Researcher: The binder covers a largely helical face of an acyl carrier protein from uncultured Draconibacterium sp., where exposed hydrophobic side chains lie among polar and charged ones.

The target is MTTTEQTQKIRDFLINHIGSDKFSDKEDLFKQGLVNSLFAMELVNFIETEFGFEISNEDLKLDNFRSVDALNTLVLKNKN

The starting antibody Fv is VH: QVQLVESGPGLVQPSQSLSITCTVSGFSLTSSYIHWVRQSPGKGLEWLGVILSEGGTYYNAAFISRLSITKDNSKSQVFFKMNSLQPNDTAVYYCDRGTNSYKDEEYWGQGTLVTVSA VL: DVLMTQSPLSLPVSLGDQASISCRSSQTLYDSYGDAYLEWYLQKPGQSPKLLIYKVSDRAYGVPDRFSGSGSGTDFTLKISRVEAEDLGVYYCFQLGFFSLTFGGGTKLEIK

Co-folded model of the target and the binder:
Amino acid sequence: MTTTEQTQKIRDFLINHIGSDKFSDKEDLFKQGLVNSLFAMELVNFIETEFGFEISNEDLKLDNFRSVDALNTLVLKNKN
Amino acid sequence: QVQLVESGPGLVQPSQSLSITCTVSGFSLTSSYIHWVRQSPGKGLEWLGVILSEGGTYYNAAFISRLSITKDNSKSQVFFKMNSLQPNDTAVYYCDRGTNSYKDEEYWGQGTLVTVSA
Amino acid sequence: DVLMTQSPLSLPVSLGDQASISCRSSQTLYDSYGDAYLEWYLQKPGQSPKLLIYKVSDRAYGVPDRFSGSGSGTDFTLKISRVEAEDLGVYYCFQLGFFSLTFGGGTKLEIK
């Protein structure tokens, strides 16, 4: 899976959940009120299922889930 | 119209299992998540756990050894099961549709009283 | 797990008074971005709880501006500038840790 395909899967999940594509890849979704901390639990399930890895306890912190770019970084860290 | 209704046994004997069904309407379980919260005179509100839209669960550490939350999306039902009840588990049990955005309204069921006999 | 301690347990007021309710966490609730995921709920008699404040200080949908939240580190406060009859009930703080969610014990706001 290419980085472009990875990013688009993440964007699509967020767009479907938020109901809008009006956010950039760098935008902090939690500070903007687009999502809340409980949604972060949903993101964990999505990332683990879609990309086929278990997120470590060290990486289970809200900072890793605040934007498309943060999520991309988390996925890239856990590829092989 | 969003609605959640808890259906439980009312009375449970000590050491038995509790099963509560939360039946929802006005929204889909495939796009929402359901919290379970109880309220007792001695402890107030306690968060018990959540089932996410795609079926993942997270539990309060104090309850994880005896709590199971499952759902049937096609029946619009969430199932709460807790084992080994004791009298201090007497409470009103709620299911609650959590929001994924602070711009959305949270909806609670009216609750069901569960009494564990002494 | 994060323990949430509220005080007072009961807060008698006259209508029009200011009210202040305290919540303390057993560990910091702040993330590396300086945000904390601390909420306040009001449960009126015979009703389910309703969200008042999220992220320490942000008012939820439809909540009047006489409600304000503040906090730092482990100490959080809900203030009501002029108590009205509709504000009476039990207030709970609630922390939304990433995998740990905990209510405080509640504070009953009631008429003197």

Modeller: Structures and outcomes here are computed, not measured, with each effect judged by how a predicted interface scores. Numbering is sequential along each chain. HC and LC mark the antibody's heavy and light chains; unmarked residues are the target's.

Researcher: Take LC Y33L with LC F98W. The CDR-L1 tyrosine lies against D63 and R66, and the CDR-L3 phenylalanine against A40, V44, L60, K61, L62 and F65.

Modeller: The mutant is predicted to bind worse. Its placement is uncertain, so contacts cannot explain why.

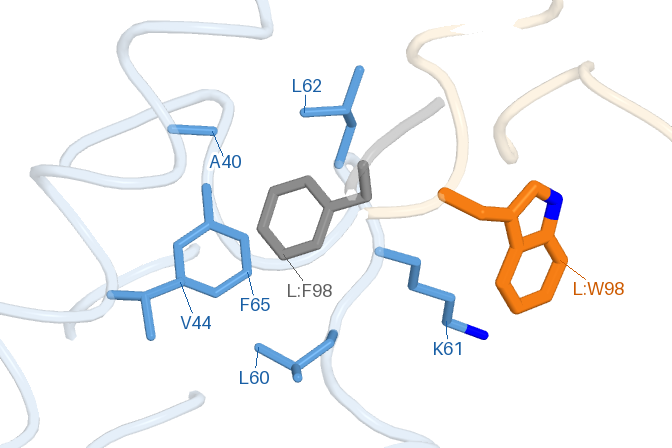
LC F98W beside A40, V44, L60 and F65, with the old side chain gray, the new orange and target residues blue. Throughout, dashed lines are the polar contacts of just the one model drawn; the text counts only contacts that most of the models share.

Researcher: What about LC F98L with HC E105F, at a CDR-H3 position without steady contact?

Modeller: Predicted binding is essentially unchanged, and the starting design stays. HC F105 finds no steady partner, while LC L98 keeps A40, L60 and K61, suggesting the ring is dispensable.

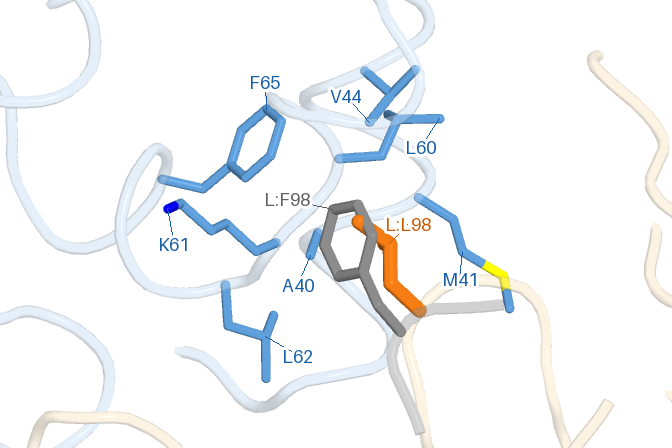
LC F98L near A40, L60 and K61.

Researcher: LC L96T replaces a CDR-L3 leucine resting against L38.

Modeller: This is expected to enhance affinity, and becomes the incumbent. Threonine still meets L38 and adds a hydrogen bond to S37, probably suiting a spot where polar and greasy groups adjoin.

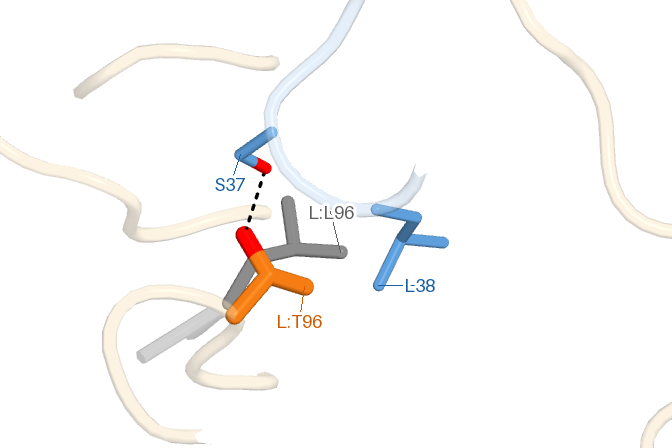
LC L96T with S37 and L38.

Researcher: Consider HC N100F with LC Y33D, Y37F and F99Y. HC N100 bonds to N36 through its backbone and touches F39. LC Y33 meets D63 and R66; LC Y37 meets S37, L62 and R66; LC F99 covers A40, M41 and V44.

Modeller: The modelled interaction gets much weaker. No reliable arrangement emerges, and no single substitution can be blamed.

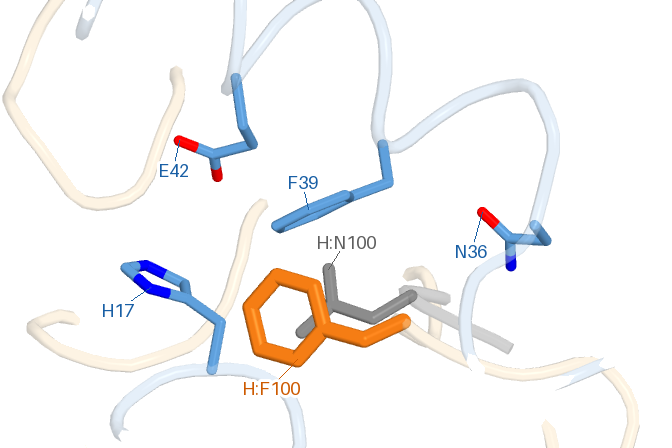
HC N100F near H17, N36 and F39.

Researcher: And LC Y33D with HC S53L, Y58H and T99I? HC S53 hydrogen-bonds to E42, HC Y58 touches M41, and HC T99 bonds to N36.

Modeller: That mutant is inferior by the score. Removing hydrogen-bonding hydroxyls may hurt, but the docking is too uncertain to tell.

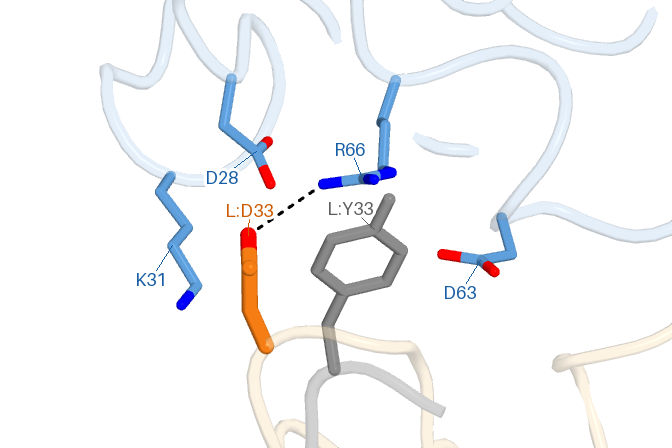
LC Y33D among D28, K31, D63 and R66.

Researcher: LC F99G alone removes the CDR-L3 ring over A40, M41 and V44.

Modeller: Predicted binding is reduced. Glycine only grazes M41. LC F98 picks up A40, L60 and K61, apparently without replacing the lost hydrophobic burial.

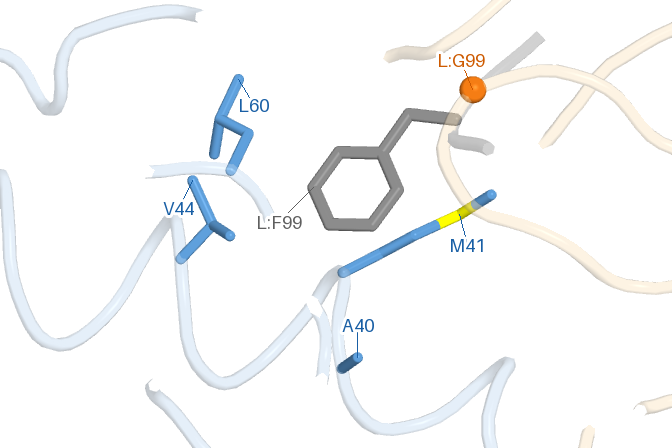
LC F99G beside A40, M41, V44 and L60.

Researcher: Now LC Y33D joins HC L52F, G98S and N100P. In CDR-H2, HC L52 touches M41, E42 and N45. In CDR-H3, HC G98 has no steady partner, while HC N100 meets N36 and F39.

Modeller: The modelled interaction gets much stronger, and all four carry forward. HC F52 keeps the leucine's partners, and HC S98 brushes L38. HC P100 retains F39 and adds backbone bonding to N36, perhaps stiffening the loop. LC D33 forms a salt bridge with R66 and a backbone bond to K31, despite nearby D28. Bonding to E42 passes from HC S53 to HC Y33. Credit cannot be divided, and LC Y33D also appears in mutants that score worse.

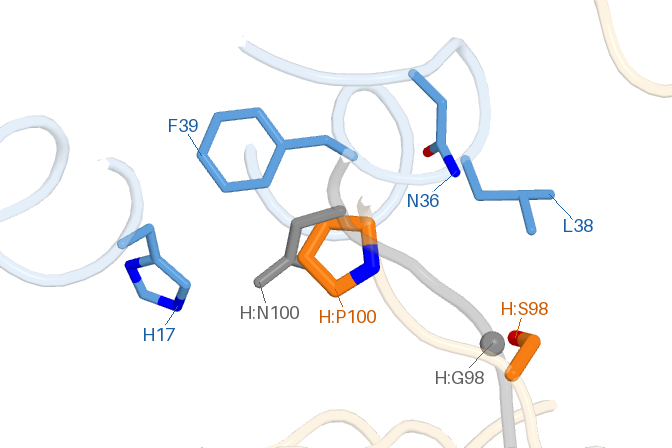
HC N100P and G98S near N36, L38 and F39.

Researcher: How does HC E54D fare with LC F98L? The CDR-H2 glutamate skims N16, H17 and E42, and LC F98 now lacks steady contact.

Modeller: The pair is superior by the score and becomes the incumbent. HC D54 settles against E42 despite their like charges, and LC L98 has no steady partner. These contacts leave the gain unexplained.

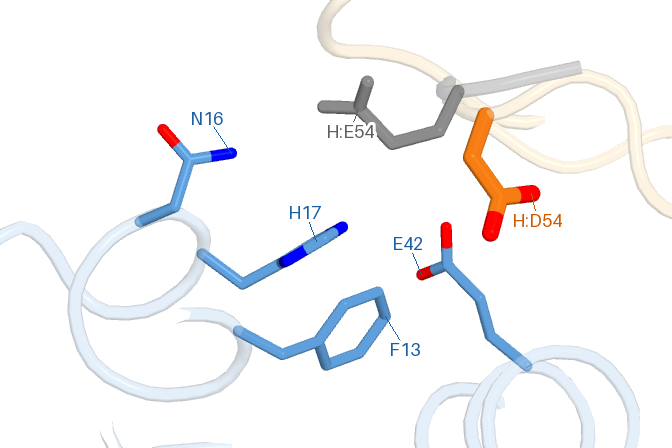
HC E54D near N16, H17 and E42.

Researcher: Take HC S101M and Y102H with LC F99G and L101I. HC S101 brushes N36, and HC Y102 rests on it. LC L101 touches L38 and M41, while LC F99 now spans A40, M41, V44, L60, K61, L62 and F65.

Modeller: Expect greatly reduced affinity. HC M101 gains a backbone bond to N36, but HC H102 loosens, LC I101 loses L38, and LC G99 hardly reaches L60. The missing ring plausibly contributes, since that substitution also scores worse alone.

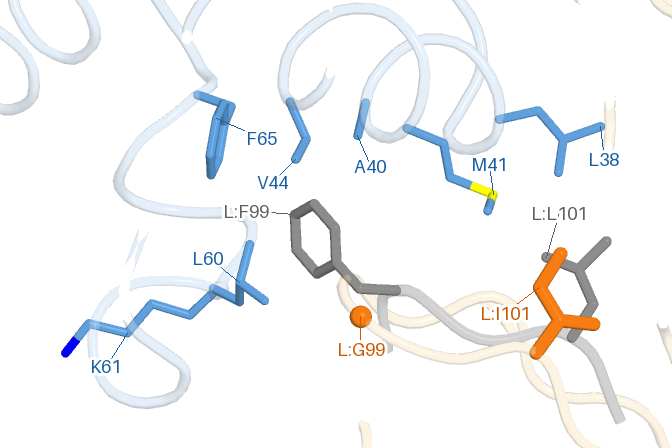
LC F99G and L101I near L38, M41, V44 and L60.

Researcher: LC F99Y alone adds a hydroxyl to the ring in that patch.

Modeller: It is predicted to bind far worse. Tyrosine keeps only L60, suggesting that this mostly nonpolar site lacks room or a partner for the hydroxyl.

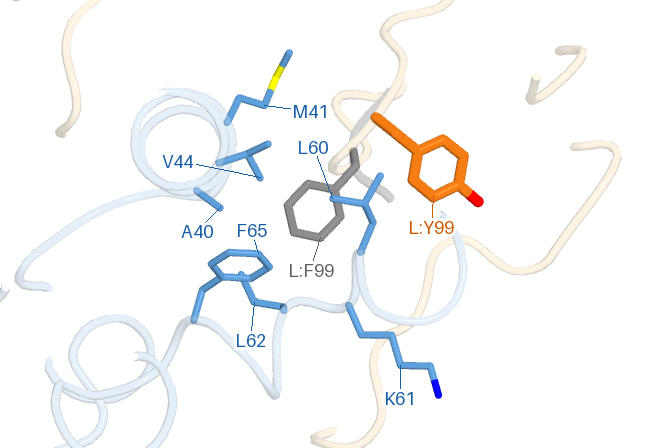
LC F99Y with M41, V44, L60 and F65.

Researcher: What of LC F99L at the same site, plus LC Y37R, replacing the CDR-L1 tyrosine against S37 and L62?

Modeller: Predicted binding is sharply reduced. LC L99 retains only L60, and LC R37 only S37. Leucine may underfill the patch, though the arginine could also be responsible.

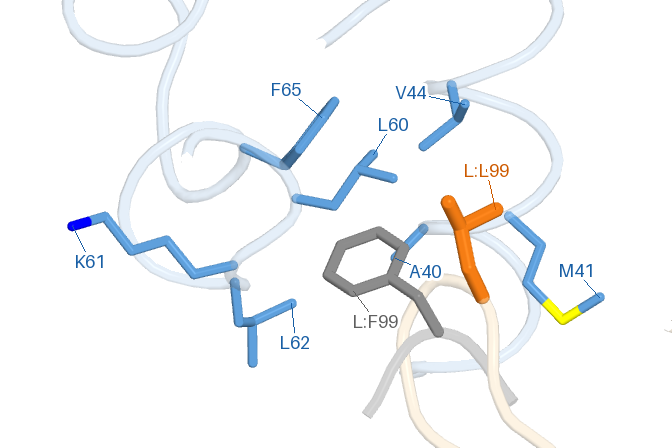
LC F99L with M41, V44, L60 and F65.

Researcher: HC F52N changes the ring lying against M41 and E42.

Modeller: The mutant is far inferior by the score. Asparagine keeps E42 but loses M41, as does LC F99. Methionine probably needs a nonpolar neighbour here.

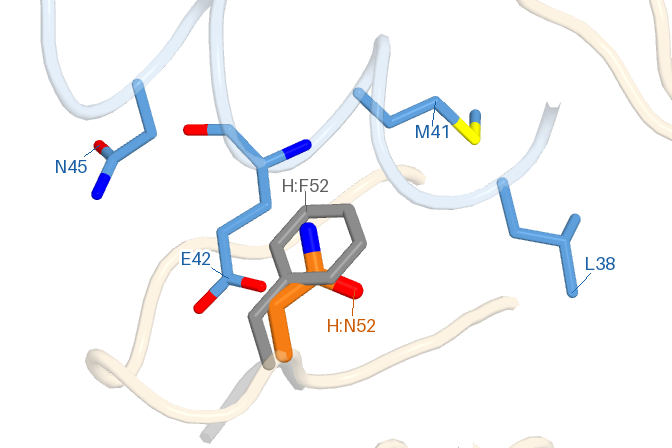
HC F52N near M41, E42 and N45.

Researcher: And HC F52R, at that same contact with M41 and E42?

Modeller: This is expected to reduce affinity greatly, and its position on the target is unresolved. Arginine could in principle pair with E42, but hydrophobic cover for M41 seems more valuable.

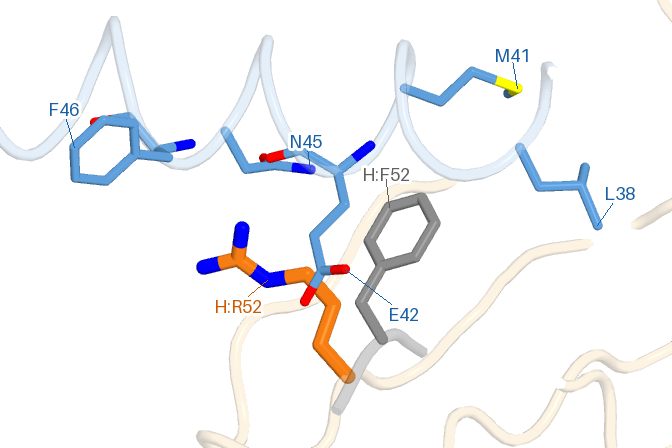
HC F52R laid onto the incumbent's pose, near M41, E42 and N45.

Researcher: Consider HC Y33L, S53R and T57I with LC G97A. In CDR-H1, HC Y33 touches L38 and hydrogen-bonds to E42. HC S53 skims E42, HC T57's backbone bonds to N45, and LC G97 brushes S37.

Modeller: The modelled interaction becomes far weaker, with no dependable geometry. Leucine cannot supply the tyrosine's hydrogen bond, but that is only one candidate cause.

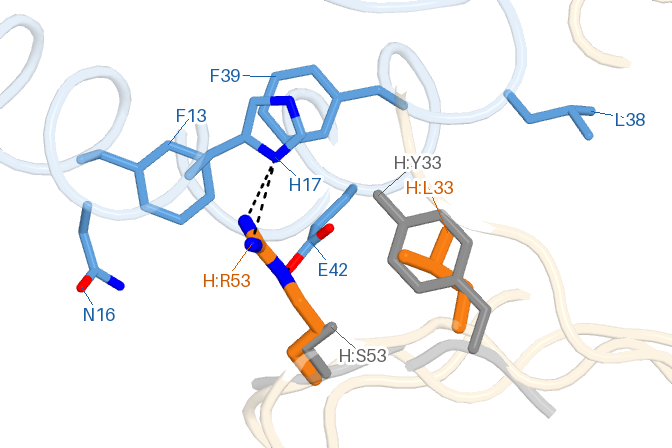
HC S53R and Y33L near H17, L38 and E42.

Researcher: HC S98P and LC G97S replace residues that lightly touch L38 and S37, respectively.

Modeller: Together they are predicted to bind much worse. HC P98 presses against L38, but LC S97 has no steady contact and HC P100 loses F39. Either substitution might distort its loop.

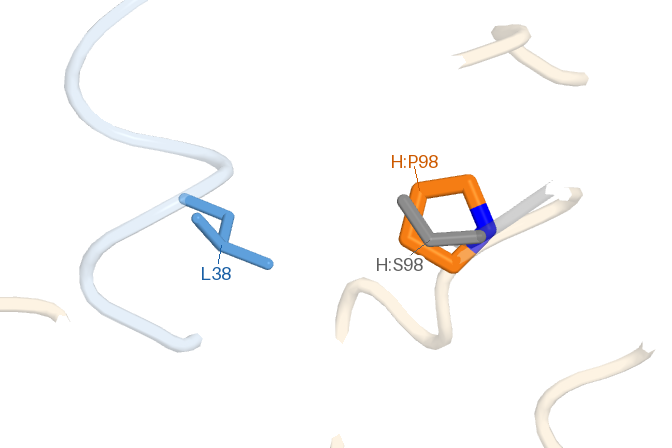
HC S98P beside L38.

Researcher: What about HC Y102D with LC S32T? The CDR-H3 tyrosine rests on N36, and the CDR-L1 serine hydrogen-bonds to D63.

Modeller: Predicted binding is improved, and both join the incumbent. HC D102 hydrogen-bonds to N36, while LC T32 preserves the D63 bond. A carboxylate may suit the asparagine's amide better than a ring, though neither substitution is isolated.

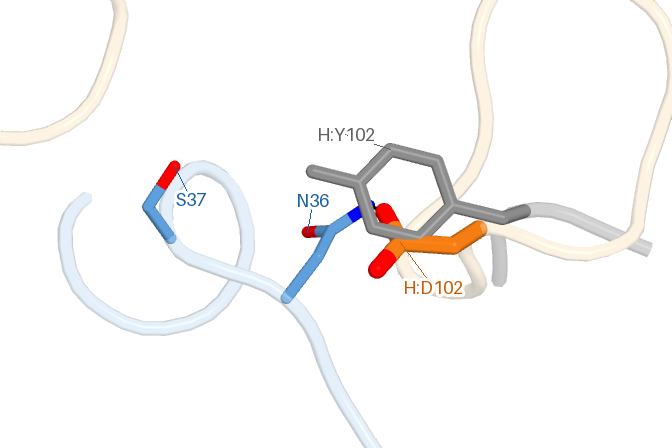
HC Y102D beside N36 and S37.

Researcher: LC G97L and L101S change the CDR-L3 glycine brushing S37 and the leucine against L38 and M41.

Modeller: Predicted binding is greatly reduced. LC L97 just reaches L62, and LC S101 only grazes M41. Lost hydrophobic cover or a crowded loop could explain it.

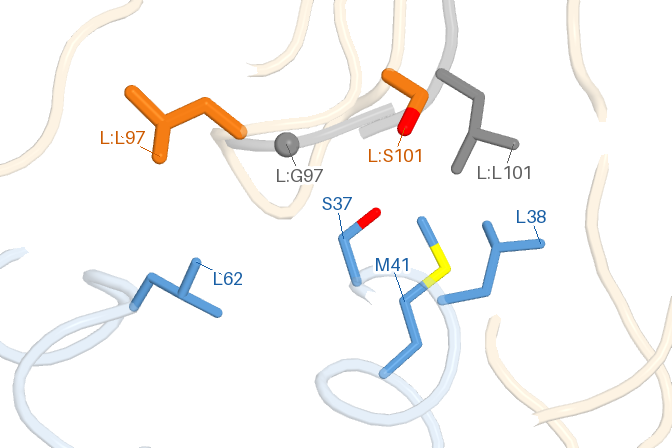
LC L101S and G97L near S37, L38, M41 and L62.

Researcher: Which design comes out best overall?

Modeller: The incumbent, carrying HC L52F, E54D, G98S, N100P and Y102D with LC S32T, Y33D, L96T and F98L. It is predicted to bind far better than the start, with a confidently modelled interface.

Its sequence is VH: QVQLVESGPGLVQPSQSLSITCTVSGFSLTSSYIHWVRQSPGKGLEWLGVIFSDGGTYYNAAFISRLSITKDNSKSQVFFKMNSLQPNDTAVYYCDRSTPSDKDEEYWGQGTLVTVSA VL: DVLMTQSPLSLPVSLGDQASISCRSSQTLYDTDGDAYLEWYLQKPGQSPKLLIYKVSDRAYGVPDRFSGSGSGTDFTLKISRVEAEDLGVYYCFQTGLFSLTFGGGTKLEIK

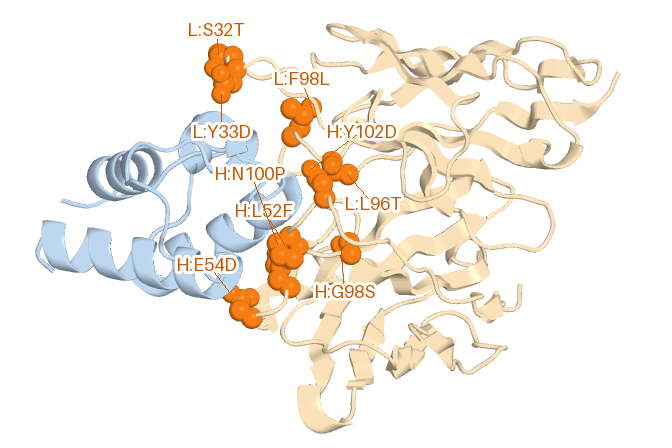
The final complex, with the target pale blue, the binder pale orange and changed side chains as orange spheres.

Researcher: What does this target want from a binder?

Modeller: The predictions favor hydrophobic cover around M41, ringed by polar partners. Single substitutions support phenylalanine at LC 99, reaching across to V44, L60 and F65, a nonpolar side chain at HC 52, and threonine at LC 96 beside S37.

Less directly, they favor keeping LC L101 and HC Y33 against L38, and LC Y37 against L62. The best design also meets N36 with HC P100's backbone and HC D102, R66 with LC D31 and D33, and D63 with LC T32's hydroxyl.

They disfavor glycine or tyrosine at LC 99, and asparagine or arginine at HC 52. Replacing LC G97 also looks risky, though the evidence comes only from combined substitutions.